The target is a bacterial TfoX/Sxy family protein: MKKRSRPRRATGDRASPRQRQTGAPRADTLTPRLRSLLSGRHGIEERRMFGGTAFLLNGHMICGVQGDALVLRLGSEGAAAALEQPRTRPMDFTGKPLASMIYVDVAGYRQQADLRGWVEQAVRFARTLPPK

The starting binder is a 93-residue minibinder: MSEEEIEKVLDKLEKLVDENSDKFSDEFIKRLLYLVLTNGRGVSKEEAKKVAESKNRKEAIKIFKKIGKKHPEMFPELLFLEDILEEEAKQNQ

Predicted complex (target, then binder):
């Protein structure tokens, strides 16, 4: 009986190198989910912004991905209401919370219905703005 | 984006900062501009630090404009910044 004492060895033991190239510790599943909700809508653009992905409606950022957090622009009333809910947090990197922007953690958007609700709220706010 | 369109947005940003001086602290403006630069593509950390090290918001926005003219790829971030400044000015009334 051949003892496989070659630890992990081996050239073929590793999952294929191709899997490793695509197998980052956690694949970004939020961006494709946002695309499925938004792509094809009139006025929607997807862009790289702030080191992540953002979606714009008629020139206004509406939502995006930063790390694993969902970024939302809800306007001052929408953001204030959203911050009363669990799994949301203010965007306060400037030394104070921005009035119209929030983050939602993974648990707050894990269910597709929750993500859809957030995204539609952001879309509704952006539609109140004049196009850029 | 044409150089004229970028300069127009940069001039509007400076106007927003100037016209709302009672609604923004220098630290708020400097942090916001710095974040935009450090999260934008193509801007070096050395360039962005000049904004963070500025004396006040007026100097910060002047430096930011010079950087923005050299980095047209930041135009979407400039539009976002315009929106944020307009909304924040309303909240501090």
């Amino acid at each position: 009986m051949k003892k496989r004492s070659r630890p992990r060895r081996a050239t073929g033991d590793r999952a294929s190198p191709r899997q490793r190239q695509t197998g980052a510790p956690r694949a970004d599943t939020l961006t494709p989910r946002l695309r499925s909700l938004l792509s094809g809508r009139h006025g929607i653009e997807e862009r790289r912004m702030f080191g992540g992905t953002a979606f714009l409606l008629n020139g206004h950022m509406i939502c995006g991905v930063q790390g694993d957090a969902l970024v939302l622009r809800l306007g001052s009333e929408g953001a204030a209401a959203a911050l009363e809910q669990p799994r949301t947090r203010p965007m306060d990197f400037t030394g104070k919370p921005l009035a119209s922007m929030i983050y939602v953690d993974v648990a707050g958007y894990r269910q597709q219905a929750d993500l859809r609700g957030w995204v539609e709220q952001a879309v509704r706010f952006a539609r109140t703005l004049p196009p850029k | 984006m044409s150089e004229e369109e970028i300069e127009k947005v940069l001039d509007k940003l400076e106007k927003l900062v100037d016209e709302n001086s009672d609604k923004f602290s220098d630290e708020f403006i400097k942090r916001l501009l710095y974040l935009v630069l450090t999260n934008g593509r193509g801007v070096s950390k050395e360039e962005a630090k000049k904004v963070a090290e500025s004396k006040n918001r007026k100097e910060a926005i002047k430096i930011f404009k010079k950087i923005g003219k050299k980095h047209p790829e930041m135009f979407p971030e400039l539009l976002f910044l315009e929106d944020i400044l307009e909304e924040e000015a309303k909240q501090n009334q």

The site on the target combines hydrophobic residues (Met49, Phe50, Met61, Phe93, Leu98, Met101) with basic ones (Arg47, Arg48, Arg73, Lys96, Lys132). The binder faces it mainly with helix 2, including positions 28 to 39, and helix 5, including positions 75 to 88. All structures and binding effects here are computed, not measured. Each candidate adds mutations to the baseline, the best binder so far.

With Glu77 to Val and Asp83 to Lys, is the binder predicted to hold the target as well as before? No, far less well, and it cannot be placed reliably. Glu77 lies against the target's Met49 and Phe50, while Asp83 forms salt bridges with target Arg73 and Lys132. Lysine would bring positive charge among these basic residues, a plausible source of repulsion.

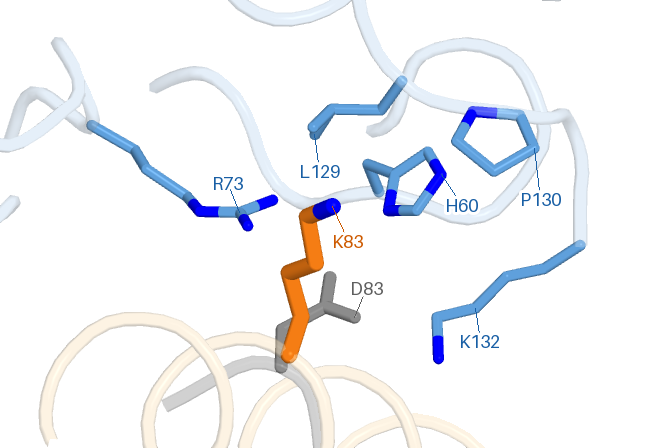
Asp83 to Lys, overlaid on the earlier pose near target His60, Arg73 and Lys132, with the old side chain gray, the new one orange and target residues blue. Throughout, dashed lines are the polar contacts of just the one model drawn; the text follows the consensus of the predictions, so the two can differ.

Would Glu27 to Ala and Arg31 to Met strengthen the predicted grip? No, it stays roughly where it was, and the baseline stands. Position 27 makes no lasting target contact either way. Methionine rests against the target's Thr94 as arginine does, suggesting that this contact needs no charge.

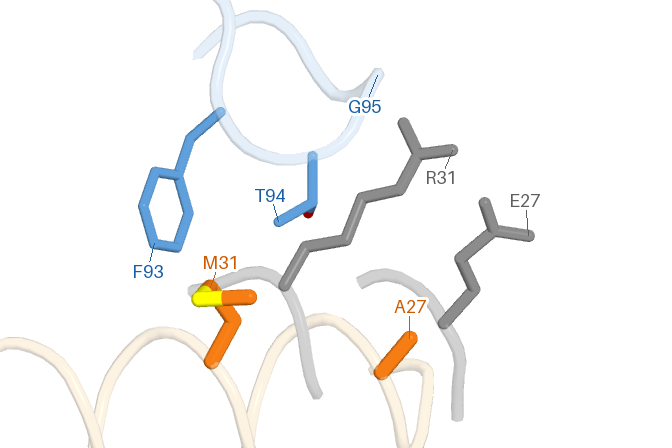
Arg31 to Met and Glu27 to Ala, with target Phe93, Thr94 and Gly95.

Do Pro76 to Tyr and Asp83 to Gln render the modelled binder less effective? Yes, far less, with no trustworthy placement. Tyrosine may be too bulky where proline meets the target's Arg47 and Met49, and neutral glutamine cannot replace the salt bridges of Asp83. Either could be responsible.

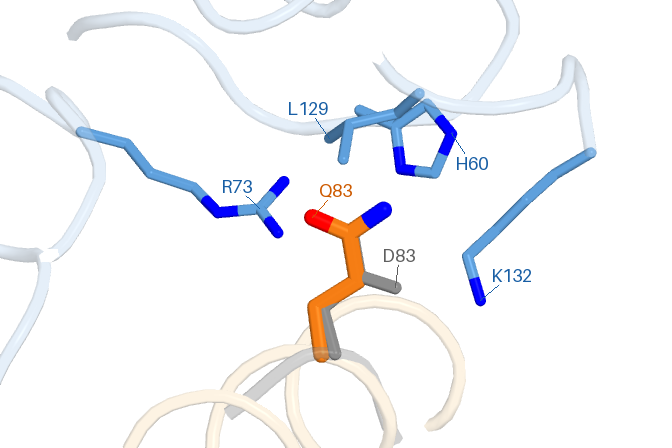
Asp83 to Gln, overlaid on the earlier pose near target His60, Arg73 and Lys132.

Is the candidate with Phe75 to Glu and Glu87 to Asp expected to hold on as well as before? Yes, and far better, so it becomes the baseline. Phe75 has no stable target contact, whereas Glu75 forms a salt bridge with the target's Arg47. The shorter Asp87 keeps the salt bridge to target Arg73 and the hydrogen bond to Ser100, and also nestles against that serine. Both acids suit their surroundings, though their contributions cannot be separated.

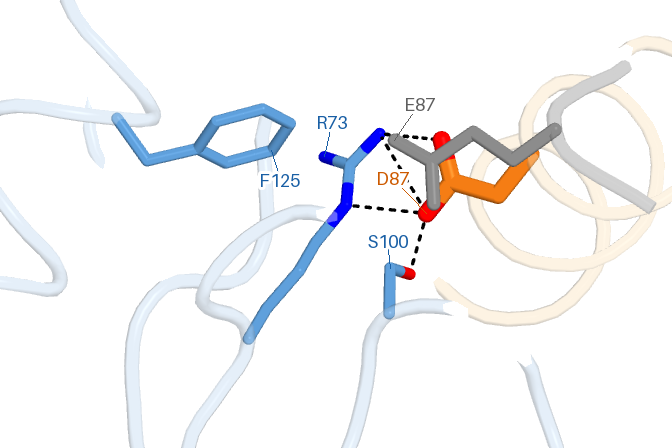
Glu87 to Asp, with target Arg73, Ser100 and Phe125.

Would Glu82 to Asn and Asp83 to Asn tighten the computed grip? No, they weaken it greatly, and are dropped. Asn82 loses touch with the target's Lys132. Asn83 hydrogen bonds to target Arg73 and the Met61 backbone, but forms no salt bridges. Although the binder's Glu86 now pairs with Lys132, neutral amides appear to be poor substitutes for these acids.

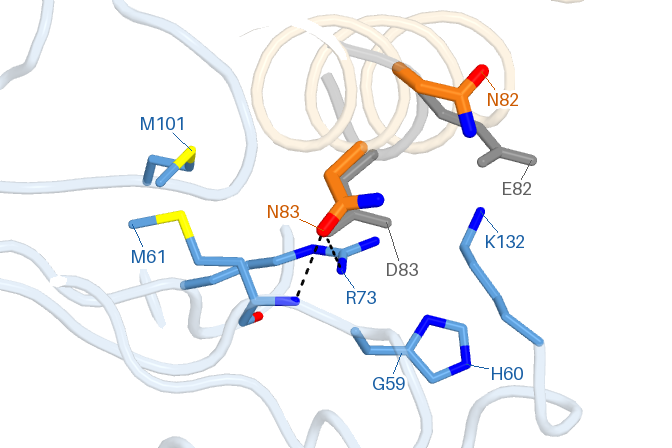
Asp83 to Asn and Glu82 to Asn, with target Met61, Arg73 and Lys132.

Do Glu77 to Ala and Phe80 to Tyr make predicted binding less effective? Yes, much less, so the baseline stays. Ala77 still touches the target's Phe50 but loses Met49 and the hydrogen bond to the Phe50 backbone. Tyr80 keeps phenylalanine's neighbors, target Met49, Phe50, Met61 and Met101, yet its hydroxyl may be costly to bury among them.

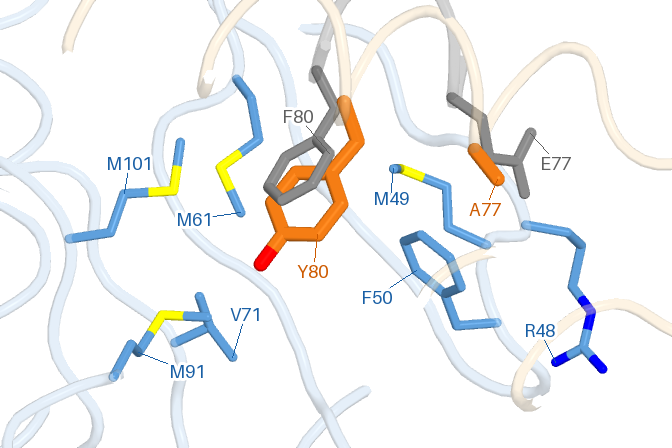
Phe80 to Tyr and Glu77 to Ala, with target Met49, Phe50, Met61 and Met101.

After Phe28 to Lys and Glu82 to Asp, does the modelled binder hold on as well? Yes, about as well, though the baseline is retained. Phe28 covers the target's Thr94, Lys96 and Leu98, while Lys28 only grazes Thr94, and the binder's Glu88 loses its salt bridge to Lys96. Asp82 preserves the charge pairing with target Lys132. The ring at 28 therefore seems dispensable in this combination.

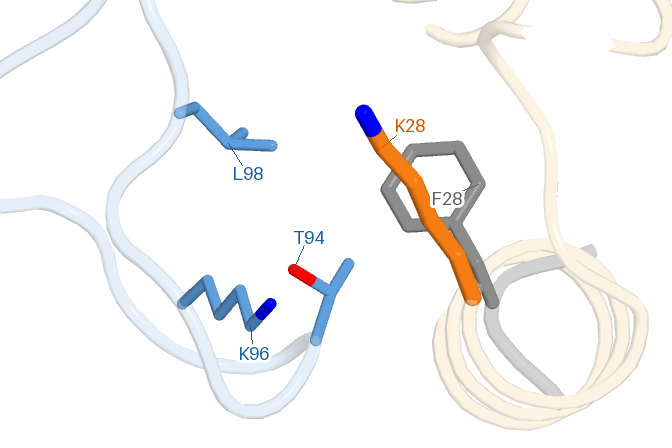
Phe28 to Lys, with target Thr94, Lys96 and Leu98.

Would Leu32 to Arg and Arg41 to Gln strengthen the predicted grip? No, it is far weaker, and neither is kept. Arg32 trades leucine's snug fit against the target's Phe93 and Thr94 for a hydrogen bond to Thr94, and the binder's Phe28 and Glu88 lose contacts too. Gln41, in a loop, removes a positive charge near target Arg48, which should ease repulsion, so position 32 is the likelier cause.

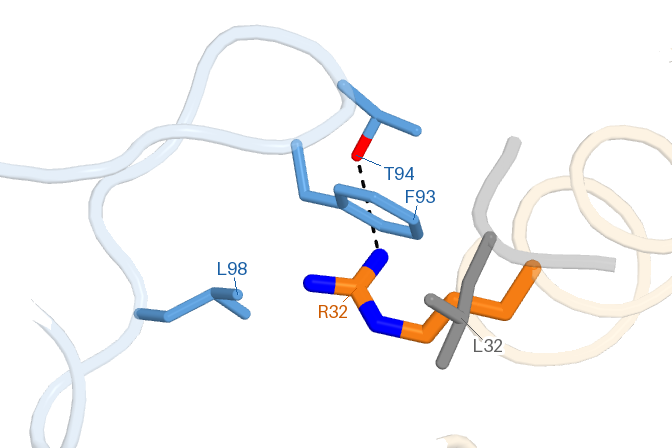
Leu32 to Arg, with target Phe93, Thr94 and Leu98.

Do Leu35 to Thr and Phe80 to Trp render the binder less effective in the prediction? No, more effective, and both enter the baseline. Thr35 maintains leucine's contact with the target's Phe93. Trp80 keeps the neighbors of phenylalanine and reaches Phe93 as well. Its larger ring plausibly fills the hydrophobic patch better, although it is not tested alone.

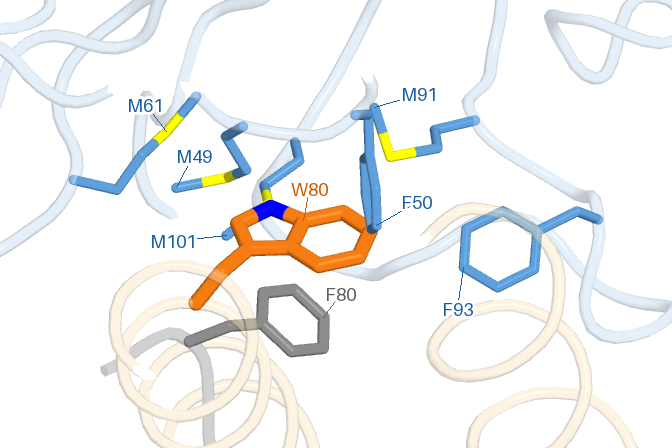
Phe80 to Trp, with target Met49, Phe50, Met61, Phe93 and Met101.

Is the candidate with Phe28 to Leu and Leu32 to Arg predicted to keep its hold? No, it holds far less well and is set aside. Leu28 only brushes the target's Lys96, and Arg32 skims the surrounding loop without meeting Phe93. The binder's Glu88 also loses its links to target Lys96, Leu98 and Ala99. Since an earlier change at 28 is tolerated, suspicion again falls on arginine.

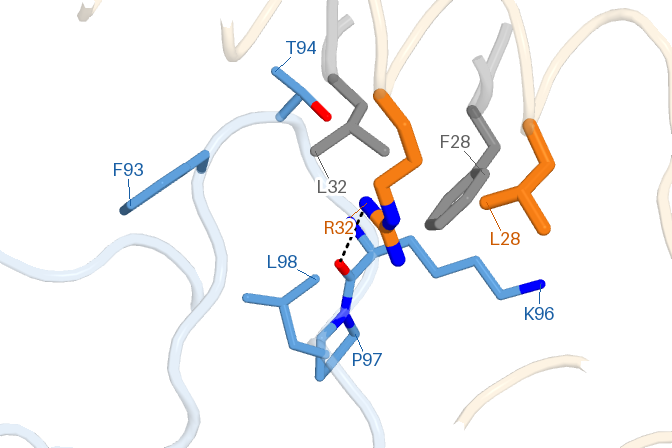
Leu32 to Arg and Phe28 to Leu, with target Phe93, Thr94, Lys96 and Leu98.

Would Pro76 to Ile and Glu88 to Phe improve the modelled grip? No, they weaken it sharply, leaving the baseline unchanged. Ile76 meets the target's Arg47 and Met49 just as proline does. Phe88 gains contact with target Phe93 and Pro97 but gives up the salt bridge to Lys96 and the hydrogen bond to the Ala99 backbone. Added hydrophobic contact may not repay those polar losses.

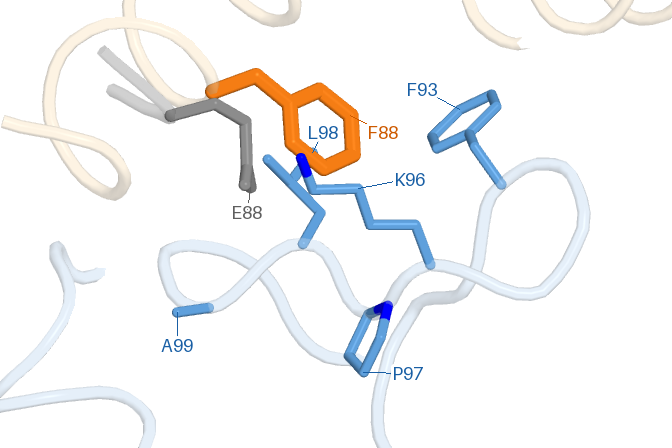
Glu88 to Phe, with target Phe93, Lys96, Pro97, Leu98 and Ala99.

Do Leu32 to Ala and Gln91 to Asn make computed binding less effective? Yes, less effective, and they are not kept. Asn91, in the loop after helix 5, still touches the target's Ala99. Ala32 loses target Phe93 and scarcely reaches Thr94, suggesting that a methyl group is too small to replace leucine.

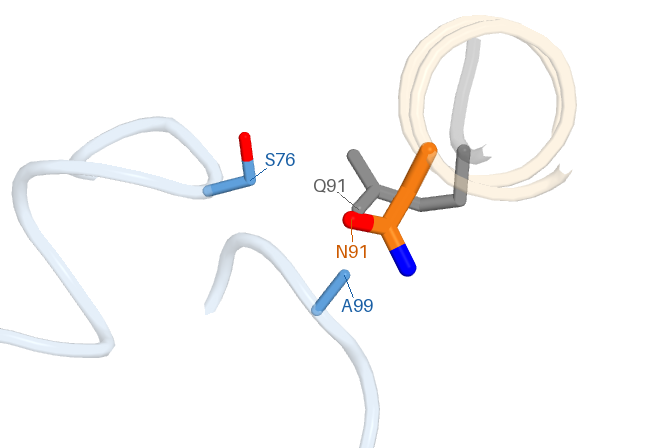
Gln91 to Asn, with target Ser76 and Ala99.

With Glu77 to Tyr and Ile84 to Val, is the binder expected to hold on as well as before? Yes, and even better, making this the baseline. Tyr77 retains the contacts with the target's Met49 and Phe50, including the backbone hydrogen bond, and Val84 still meets target Leu98 and Met101. An aromatic ring may suit Met49 and Phe50 better than an acid, and the binder's Asp83 gains a hydrogen bond to target His60, but the contacts do not clearly explain the improvement.

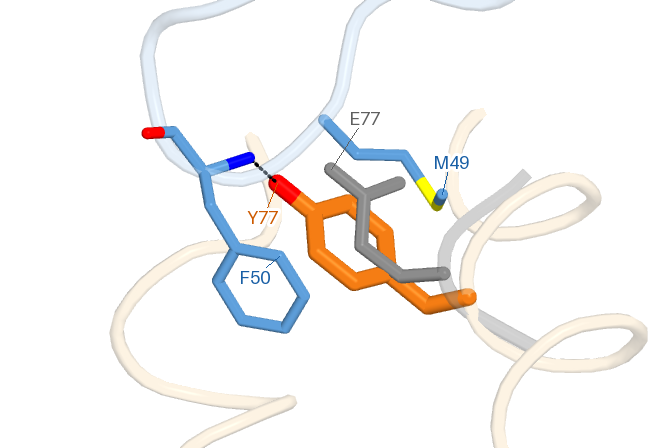
Glu77 to Tyr, with target Met49 and Phe50.

Would Leu79 to His and Asp83 to Thr strengthen the predicted grip? No, it weakens greatly, and the baseline remains. His79 loses the backbone hydrogen bond to the target's Lys132. Thr83 touches target Arg73 and Met101 but has none of aspartate's salt bridges or hydrogen bonds. The binder's Glu82 releases Lys132 too, so the polar network here appears to unravel.

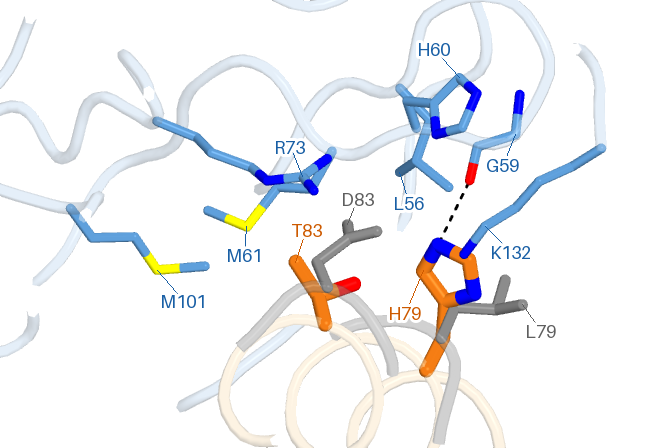
Asp83 to Thr and Leu79 to His, with target His60, Met61, Arg73, Met101 and Lys132.

Do Trp80 to Tyr and Glu88 to Gly render the modelled binder less effective? Yes, far less, and both are discarded. Tyr80 keeps most of tryptophan's neighbors but loses the target's Leu98, and again brings a hydroxyl to a hydrophobic patch. Gly88 gives up target Lys96, Leu98 and Ala99, and may also loosen the helix.

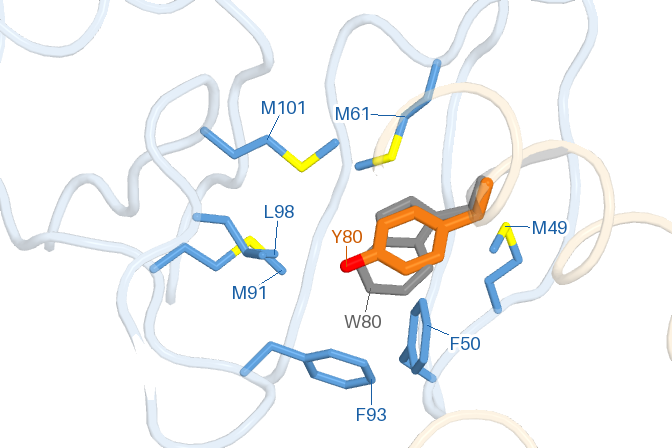
Trp80 to Tyr, with target Met49, Phe50, Phe93, Leu98 and Met101.

Is the candidate with Leu32 to Glu and Glu75 to Ser predicted to hold on as well as the baseline? No, far less well, and its position on the target is uncertain. Glutamate would put a charge beside the target's Phe93, while serine cannot form the salt bridge to target Arg47. Either could contribute.

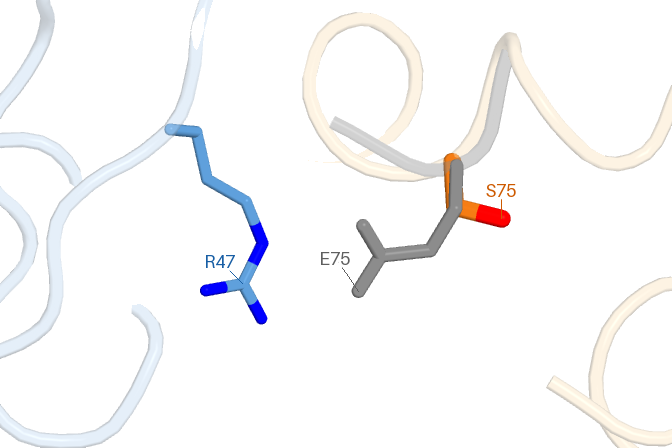
Glu75 to Ser, overlaid on the earlier pose near target Arg47.

The best design carries Leu35 to Thr, Phe75 to Glu, Glu77 to Tyr, Phe80 to Trp, Ile84 to Val and Glu87 to Asp. It is predicted to bind far better than the start, with a confidently modelled interface.

Its sequence is: MSEEEIEKVLDKLEKLVDENSDKFSDEFIKRLLYTVLTNGRGVSKEEAKKVAESKNRKEAIKIFKKIGKKHPEMEPYLLWLEDVLEDEAKQNQ

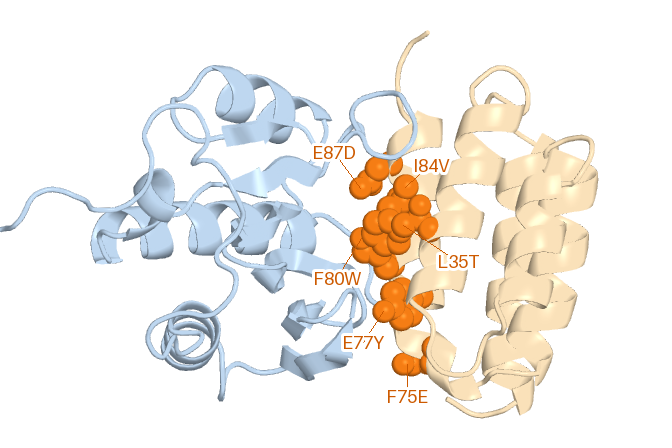
The final complex, with the target pale blue, the binder pale orange and side chains that differ from the start as orange spheres.

Because the mutations come in pairs, preferences at single positions are inferences. The predictions favor a hydrophobic center on the binder: Trp80 among the target's Met49, Phe50, Met61, Phe93, Leu98 and Met101, with Tyr77 and Val84 alongside, compact Pro76 near target Met49, and Leu32 against target Phe93. Around it they favor acids facing the target's basic residues: Glu75 for Arg47, Glu or Asp at 82 for Lys132, Asp83 for Arg73 and Lys132, Asp87 for Arg73, and Glu88 for Lys96. Binder positions 27, 28 and 31 appear more forgiving. The changes to avoid, on these predictions, are removing the acid at 75, 83 or 88, placing a charged or very small side chain at 32, and putting tyrosine at 80.